Substitutions in a minibinder against an N-acetyltransferase domain-containing protein

We start with a 66-residue minibinder that lays its first strand against a strand of its target, an N-acetyltransferase domain-containing protein, with a helix and a loop making further contacts. Every structure and every outcome here is inferred from computer prediction, and nothing is measured.

Here is the target: MLQRVEHLEIDPIKKVLKHATGPSEASLLKAVSMYKNDQAVLYKYGNKGCIGIALNHTNRARMCHIAVDEKYRNQGIALQMIKEIIRKYELTYIEAETDTEAVGFYKKCKFKIKSLGEKHPGVERFHCYLENEQLKSM

And here is the starting design: MPKFRVFYFFDFDTGEYGVNIKEEGVPGAIPIPLTQEQRRRLKRLLPEDELFTLEEIVEALREVLR

In the middle of the interface, binder F10 forms a backbone-to-backbone hydrogen bond with target L55, and nearby side chains gather around target L55, N56 and H57. The binder's helix meets target N37 and D38. Elsewhere, binder K22, E48 and D49 form salt bridges with target E90, R4 and K88, respectively. Each candidate is made from the best design so far and compared with it.

We begin with K22I, on the binder's second strand, where the lysine pairs with target E90. The predicted call on K22I: worse. The binder can no longer be placed with confidence, so there are no new contacts to read. Isoleucine cannot form a salt bridge, which plausibly explains the loss. We keep the starting design.

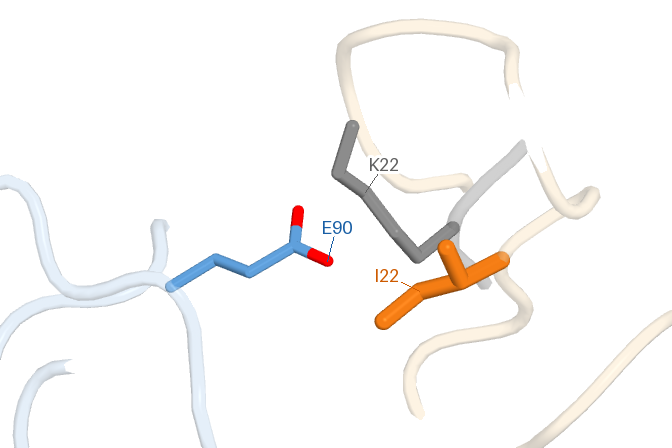
K22I beside target E90, with the old side chain in gray, the new one in orange and the target in blue. Only one of the repeated predictions is pictured each time, with dashes for its possible hydrogen bonds; the text counts only contacts that most of the models share.

Next is F12E, in the loop after the first strand. The phenylalanine lies against target A54, L55, N56, R60, A61 and R62. Against the target, F12E is predicted to make for an essentially unchanged binder. The glutamate keeps the contact with target A54 and forms a salt bridge with R62, so a charge pair seems to make up for lost packing. It is not carried forward.

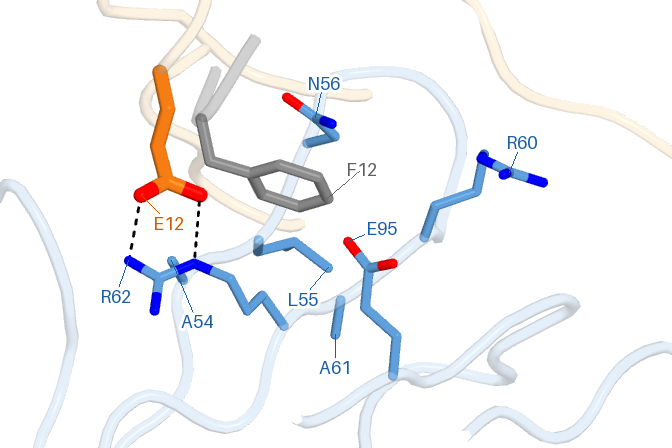
F12E among target A54, L55, N56 and R62.

Y17L replaces a second-strand tyrosine that hydrogen bonds to the backbone of target N37. In the modelled complex, Y17L is an affinity-neutral change. The leucine finds no lasting contact, which suggests that this hydrogen bond is dispensable. The tyrosine stays.

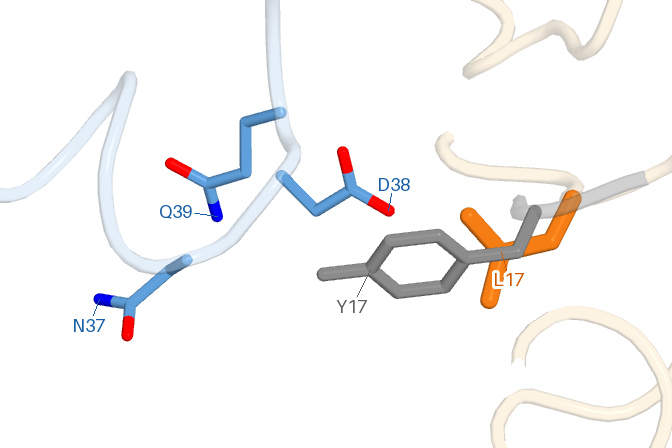
Y17L near target N37, D38 and Q39.

Now take F9A, which removes a first-strand ring resting on target L55, N56 and H57. The computed call: no real difference. Alanine reaches only target N56, but binder F7 picks up target L55, and binder F12 picks up target M34 and C64. The neighbours may be compensating. We stay with the starting design.

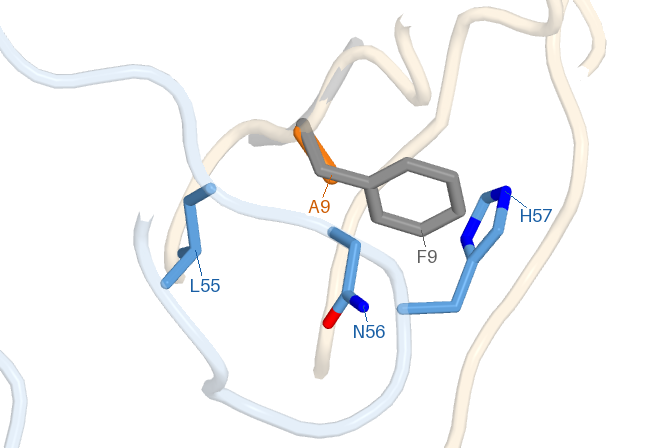
F9A facing target L55, N56 and H57.

Further along that strand comes D11T. The aspartate touches target N56 and hydrogen bonds to H57. We get a binder expected to hold the target about as well as before. Threonine only grazes those residues, while binder D13 gains a salt bridge with target R62. Either the aspartate contributes little or the new pairing offsets its loss, and the substitution is left behind.

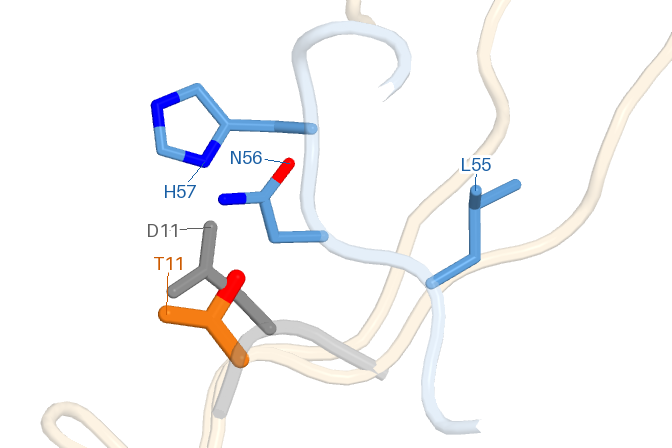
D11T alongside target L55, N56 and H57.

D11P+E48A changes that same aspartate along with the loop glutamate that pairs with target R4. For the complex, this variant is computed to be affinity-neutral. Proline makes no steady contact, but the alanine's backbone hydrogen bonds to target R4, and binder F10 gains packing against target A40, V41 and A54. Gains and losses appear to balance, and neither substitution is kept.

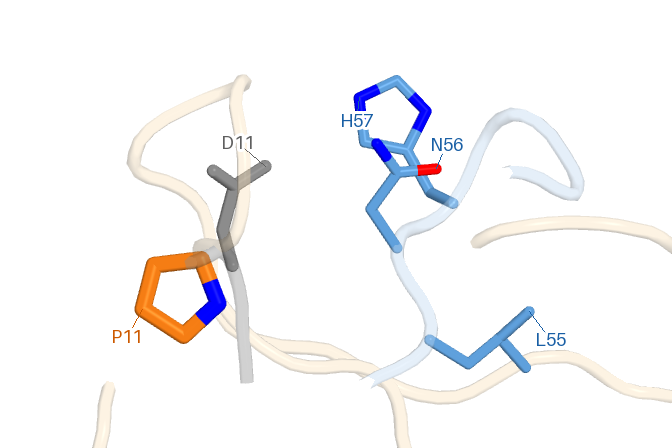
D11P with target L55, N56 and H57.

In F7W+F52Y, the first-strand F7 leans on target Y89, while the loop residue F52 has no regular partner on the target. The predicted call: better. Tryptophan spans target L55, Y89 and E90, and binder D49 gains a salt bridge with target R4. Binder Y52 still makes no steady contact, so the larger ring at position 7 is the likelier cause, though no candidate separates the two. Both go into the best design so far.

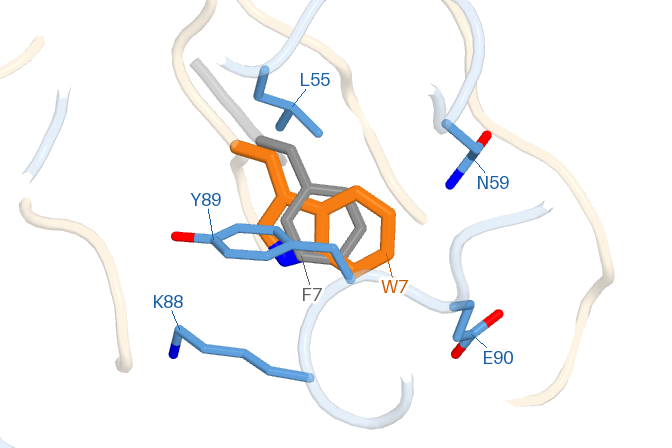
F7W among target L55, N59, Y89 and E90.

W7Y+F12D exchanges that tryptophan, with its contacts to target L55, Y89 and E90, and the loop phenylalanine, here lying on target M34, A54, R62 and C64. Against the target, the pair makes for a far worse binder in the prediction, with no reliable placement. Tyrosine covers less surface than tryptophan, and aspartate has less reach than the glutamate tolerated earlier. Either could matter, and both are dropped.

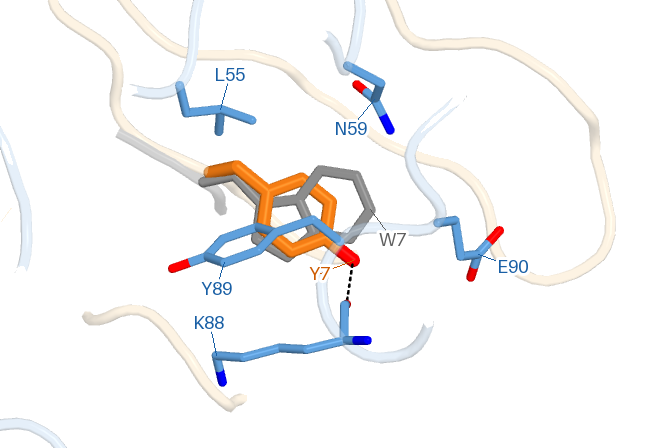
W7Y near target L55, N59, Y89 and E90.

With P31L+Q36F, we change a third-strand proline that sits against target H57 and a helix glutamine that just brushes target N37. This variant is modelled as a strongly affinity-reducing change. The binding arrangement becomes uncertain, so contacts cannot tell us why. Proline may help shape its strand, but we cannot assign the loss to either substitution. Neither is kept.

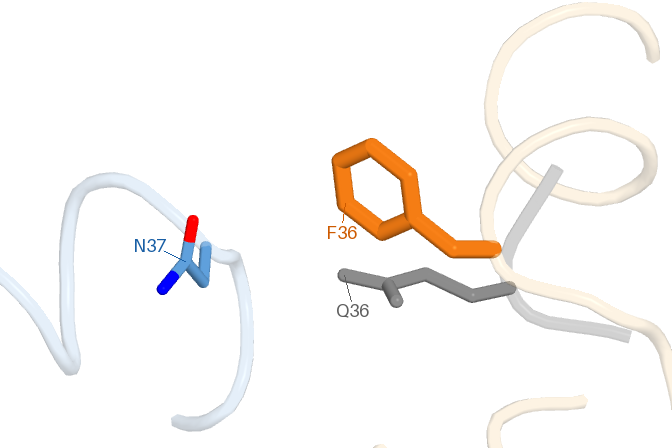
Q36F beside target N37.

R39Q acts on the binder's helix, where the arginine lies against target D38 and hydrogen bonds to its backbone. The computed call: far better. The glutamine hardly reaches target D38, yet binder W7 moves from target L55 to N59, binder D11 bonds to the backbone of target H57, and binder F12 touches target L55. Perhaps the shorter side chain lets the strands settle, although the contacts do not really explain so large a gain. R39Q joins the best design so far.

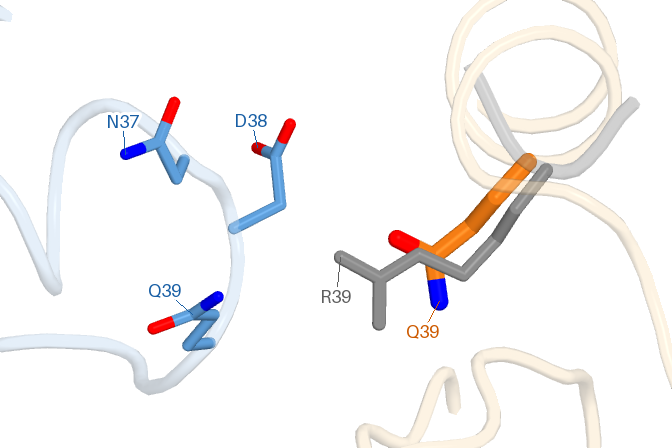
Binder R39Q opposite target N37, D38 and Q39.

Next comes F12Q+P33F. The phenylalanine now covers target A54 through N56 and R60 through R62, while the third-strand proline has no steady contact. Together they make for a better binder, by prediction. Binder Q12 touches target A54 and hydrogen bonds to the backbone of target Q39, and binder F33 rests on target H57. Binder D13 pairs with target R62, while binder D11 gives up its hydrogen bonds to target H57. The new polar contacts and the new ring could each contribute, and we carry both substitutions forward.

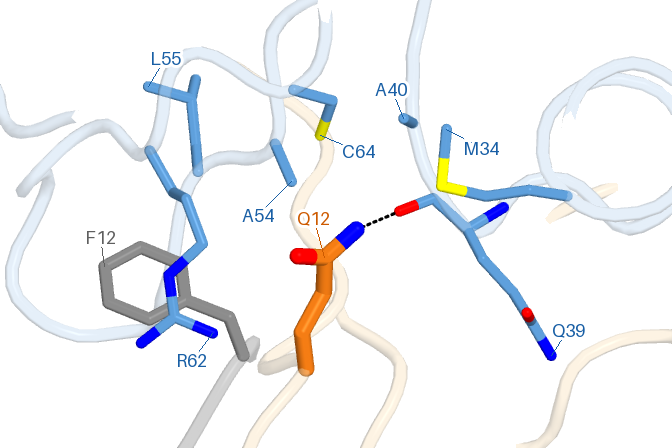
F12Q among target Q39, A54, L55 and R62.

G15D+Y17H alters the second strand. The glycine has no lasting target contact, while the tyrosine bonds to the backbone of target N37 and lies against D38 and Q39. In the complex, this is a predicted affinity-reducing change. Histidine touches target D38 and bonds to its backbone instead, and the aspartate finds no partner. Since leucine was tolerated at position 17, losing the glycine's flexibility may be the cost, though that earlier test used a different background. We set the pair aside.

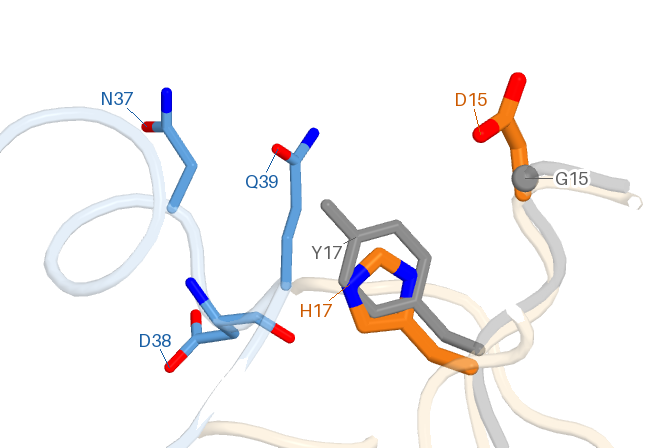
Y17H and G15D near target N37, D38 and Q39.

Consider F10K+E24N. Binder F10 touches target Q39 and makes the backbone bond to target L55, and the loop residue E24 sits near the like charge of target E90. The predicted call: far worse, with no dependable pose. Removing a repulsion ought to be harmless, so suspicion falls on putting a charged lysine where the strands meet. That remains an inference, and neither substitution survives.

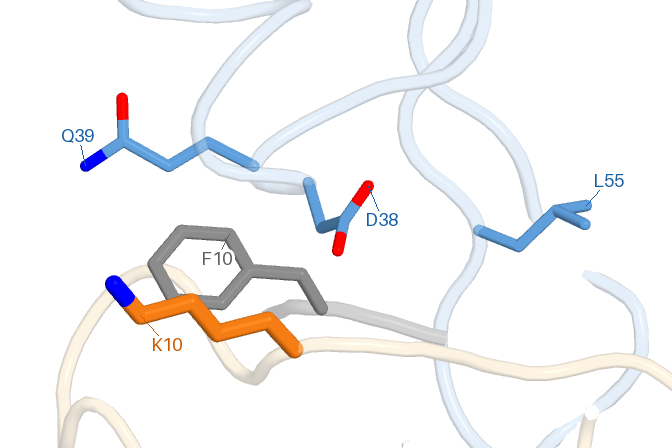
F10K with target D38, Q39 and L55.

R40A trims a helix arginine that forms a salt bridge with target D38 and bonds to the backbone of target K36. Against the target, R40A makes for a binder with about the same computed affinity. Alanine makes no steady contact, and binder Q36 also loses its bond to target D38. Such polar contacts may gain little over contacts with water. The arginine stays.

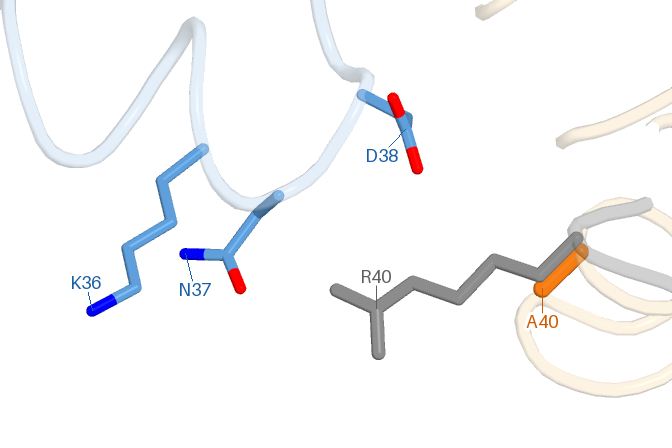
R40A opposite target K36, N37 and D38.

F9H+D49Y replaces the ring on target L55, N56 and H57, along with the loop aspartate that pairs with target R4 and K88. The variant is predicted to reduce affinity sharply. Histidine keeps the ring's partners, but tyrosine only skims target R4, Y43 and K88, and binder N20 loses its bond to target N56. Because alanine was tolerated at position 9, the lost salt bridges are the likelier cause, although a polar ring could carry its own cost. We discard both.

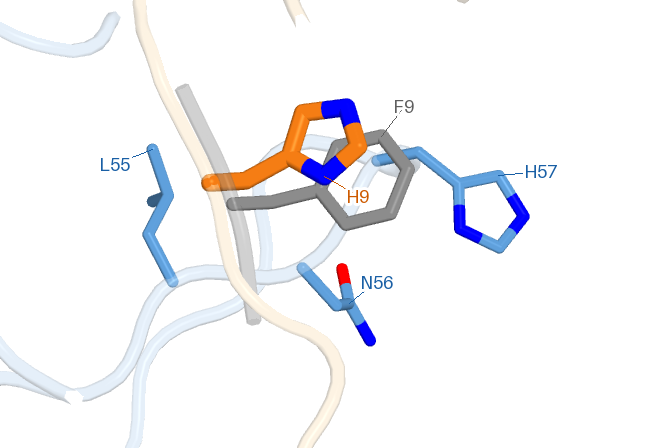
F9H against target L55, N56 and H57.

In D11Q+N20Y, the aspartate touches target N56, and the second-strand asparagine bonds to that residue's backbone while resting on target H57. The modelled call: far worse. Glutamine scarcely reaches target N56. Tyrosine lies on target H57 and T58 without the backbone bond, and binder F9 loses target N56 and H57. Position 11 has accepted other residues, so I suspect that the bulky tyrosine disturbs this close fit. The best design so far stands.

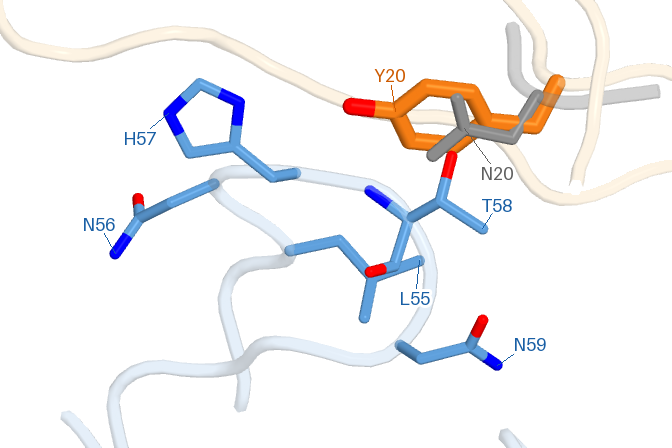
N20Y beside target N56, H57 and T58.

F9Y+E48K returns to the ring on target L55, N56 and H57, and to the glutamate that pairs with target R4 and now also touches and hydrogen bonds to target Y89. The expected result is a far worse binder. Tyrosine keeps the ring's contacts, while lysine bonds to target Y43 but brings a positive charge up against target R4. Repulsion would fit the earlier tolerance of alanine at position 48, though the added hydroxyl at position 9 may share the blame. Neither is retained.

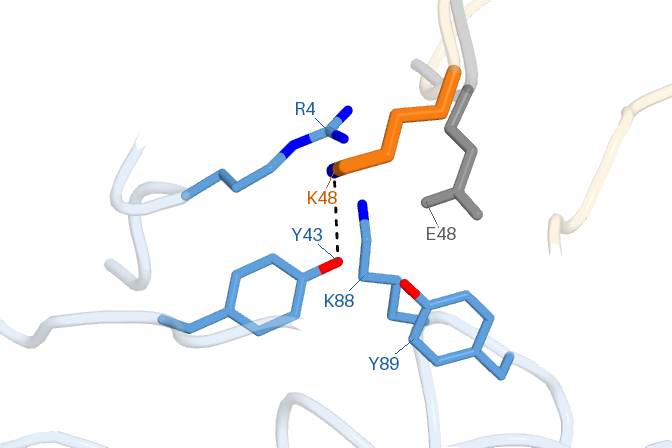
E48K among target R4, Y43, K88 and Y89.

Q36Y changes the helix glutamine, which now hydrogen bonds to target D38 and the backbone of N37. For the complex, Q36Y is affinity-neutral in the prediction. Tyrosine lies against both residues, while binder R40 loses its bonds to target K36 and D38. Packing seems able to stand in for polar contacts here, which hints that the proline substitution mattered more in P31L+Q36F. We keep the glutamine.

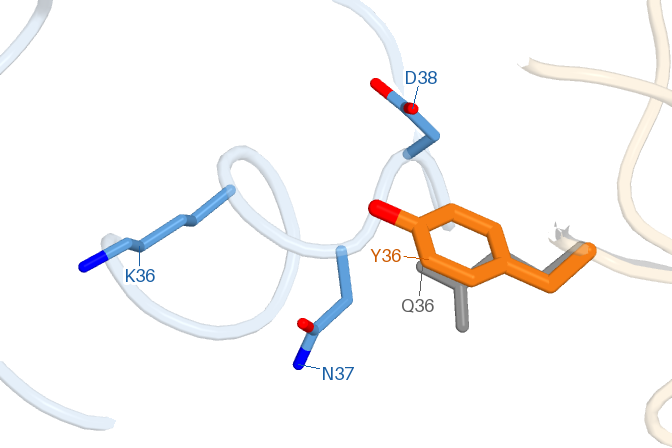
Binder Q36Y near target K36, N37 and D38.

N20V+K22R changes the asparagine that touches target H57 and bonds to the backbone of N56, together with the lysine paired with target E90. The predicted call: worse. Arginine preserves the salt bridge, whereas valine still touches target H57 but cannot make the side-chain hydrogen bond. Binder W7 also loses target N59. The missing hydrogen bond is a plausible cause, shared with N20Y, though neither was tested alone. This pair is dropped.

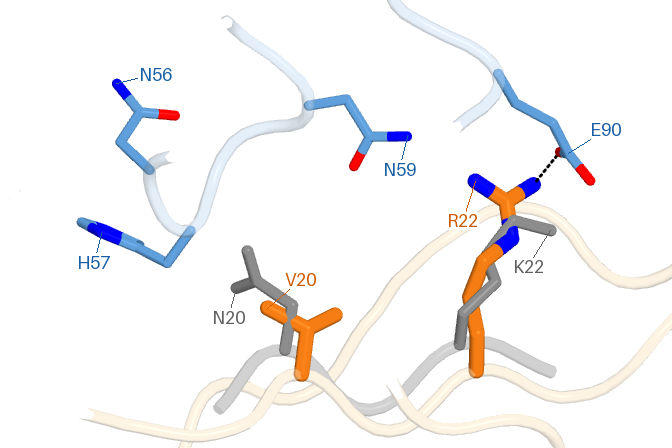
N20V and K22R with target N56, H57, N59 and E90.

The best design overall therefore carries F7W+F12Q+P33F+R39Q+F52Y. It is predicted to bind far better than the starting design, and its interface is modelled with confidence.

Here is its sequence: MPKFRVWYFFDQDTGEYGVNIKEEGVPGAIPIFLTQEQQRRLKRLLPEDELYTLEEIVEALREVLR

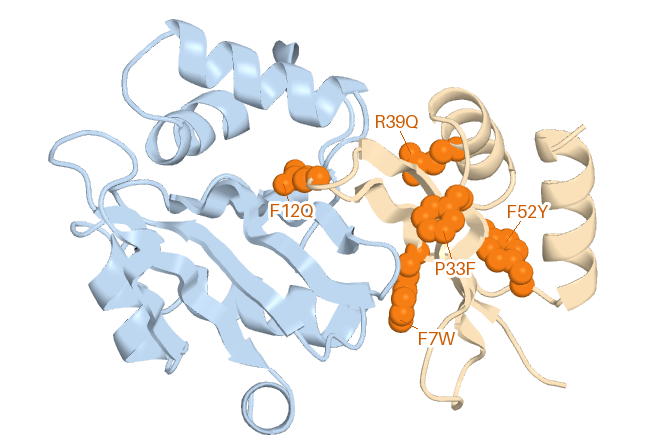
The whole final complex, with the target in pale blue, the binder in pale orange and the side chains that differ from the start as orange spheres.

So what does this target want from a binder? At the centre, the predictions favor a strand bonded to the backbone of target L55, with phenylalanine at binder position 10 and a compact hydrogen-bonding asparagine at 20 reaching the backbone of target N56. They favor a large aromatic at 7 against target Y89, proline at 31 and phenylalanine at 33 against target H57, and glutamine at 12 reaching the backbone of target Q39. Around that centre they favor complementary charges: positive at binder position 22 for target E90, and negative at 48 and 49 for target R4 and K88. Most of these preferences come from paired substitutions, so the individual credit is uncertain. The clearest single gain is glutamine in place of arginine at binder position 39, beside target D38.

Binder positions 9, 11, 17, 36 and 40 each accept at least one quite different side chain with little predicted effect. What the predictions suggest avoiding is a nonpolar residue at 22 and, more tentatively, a charge at 10, a residue at 20 that gives up the bond to the target's backbone, a positive charge facing target R4, or the loss of the acid at 49.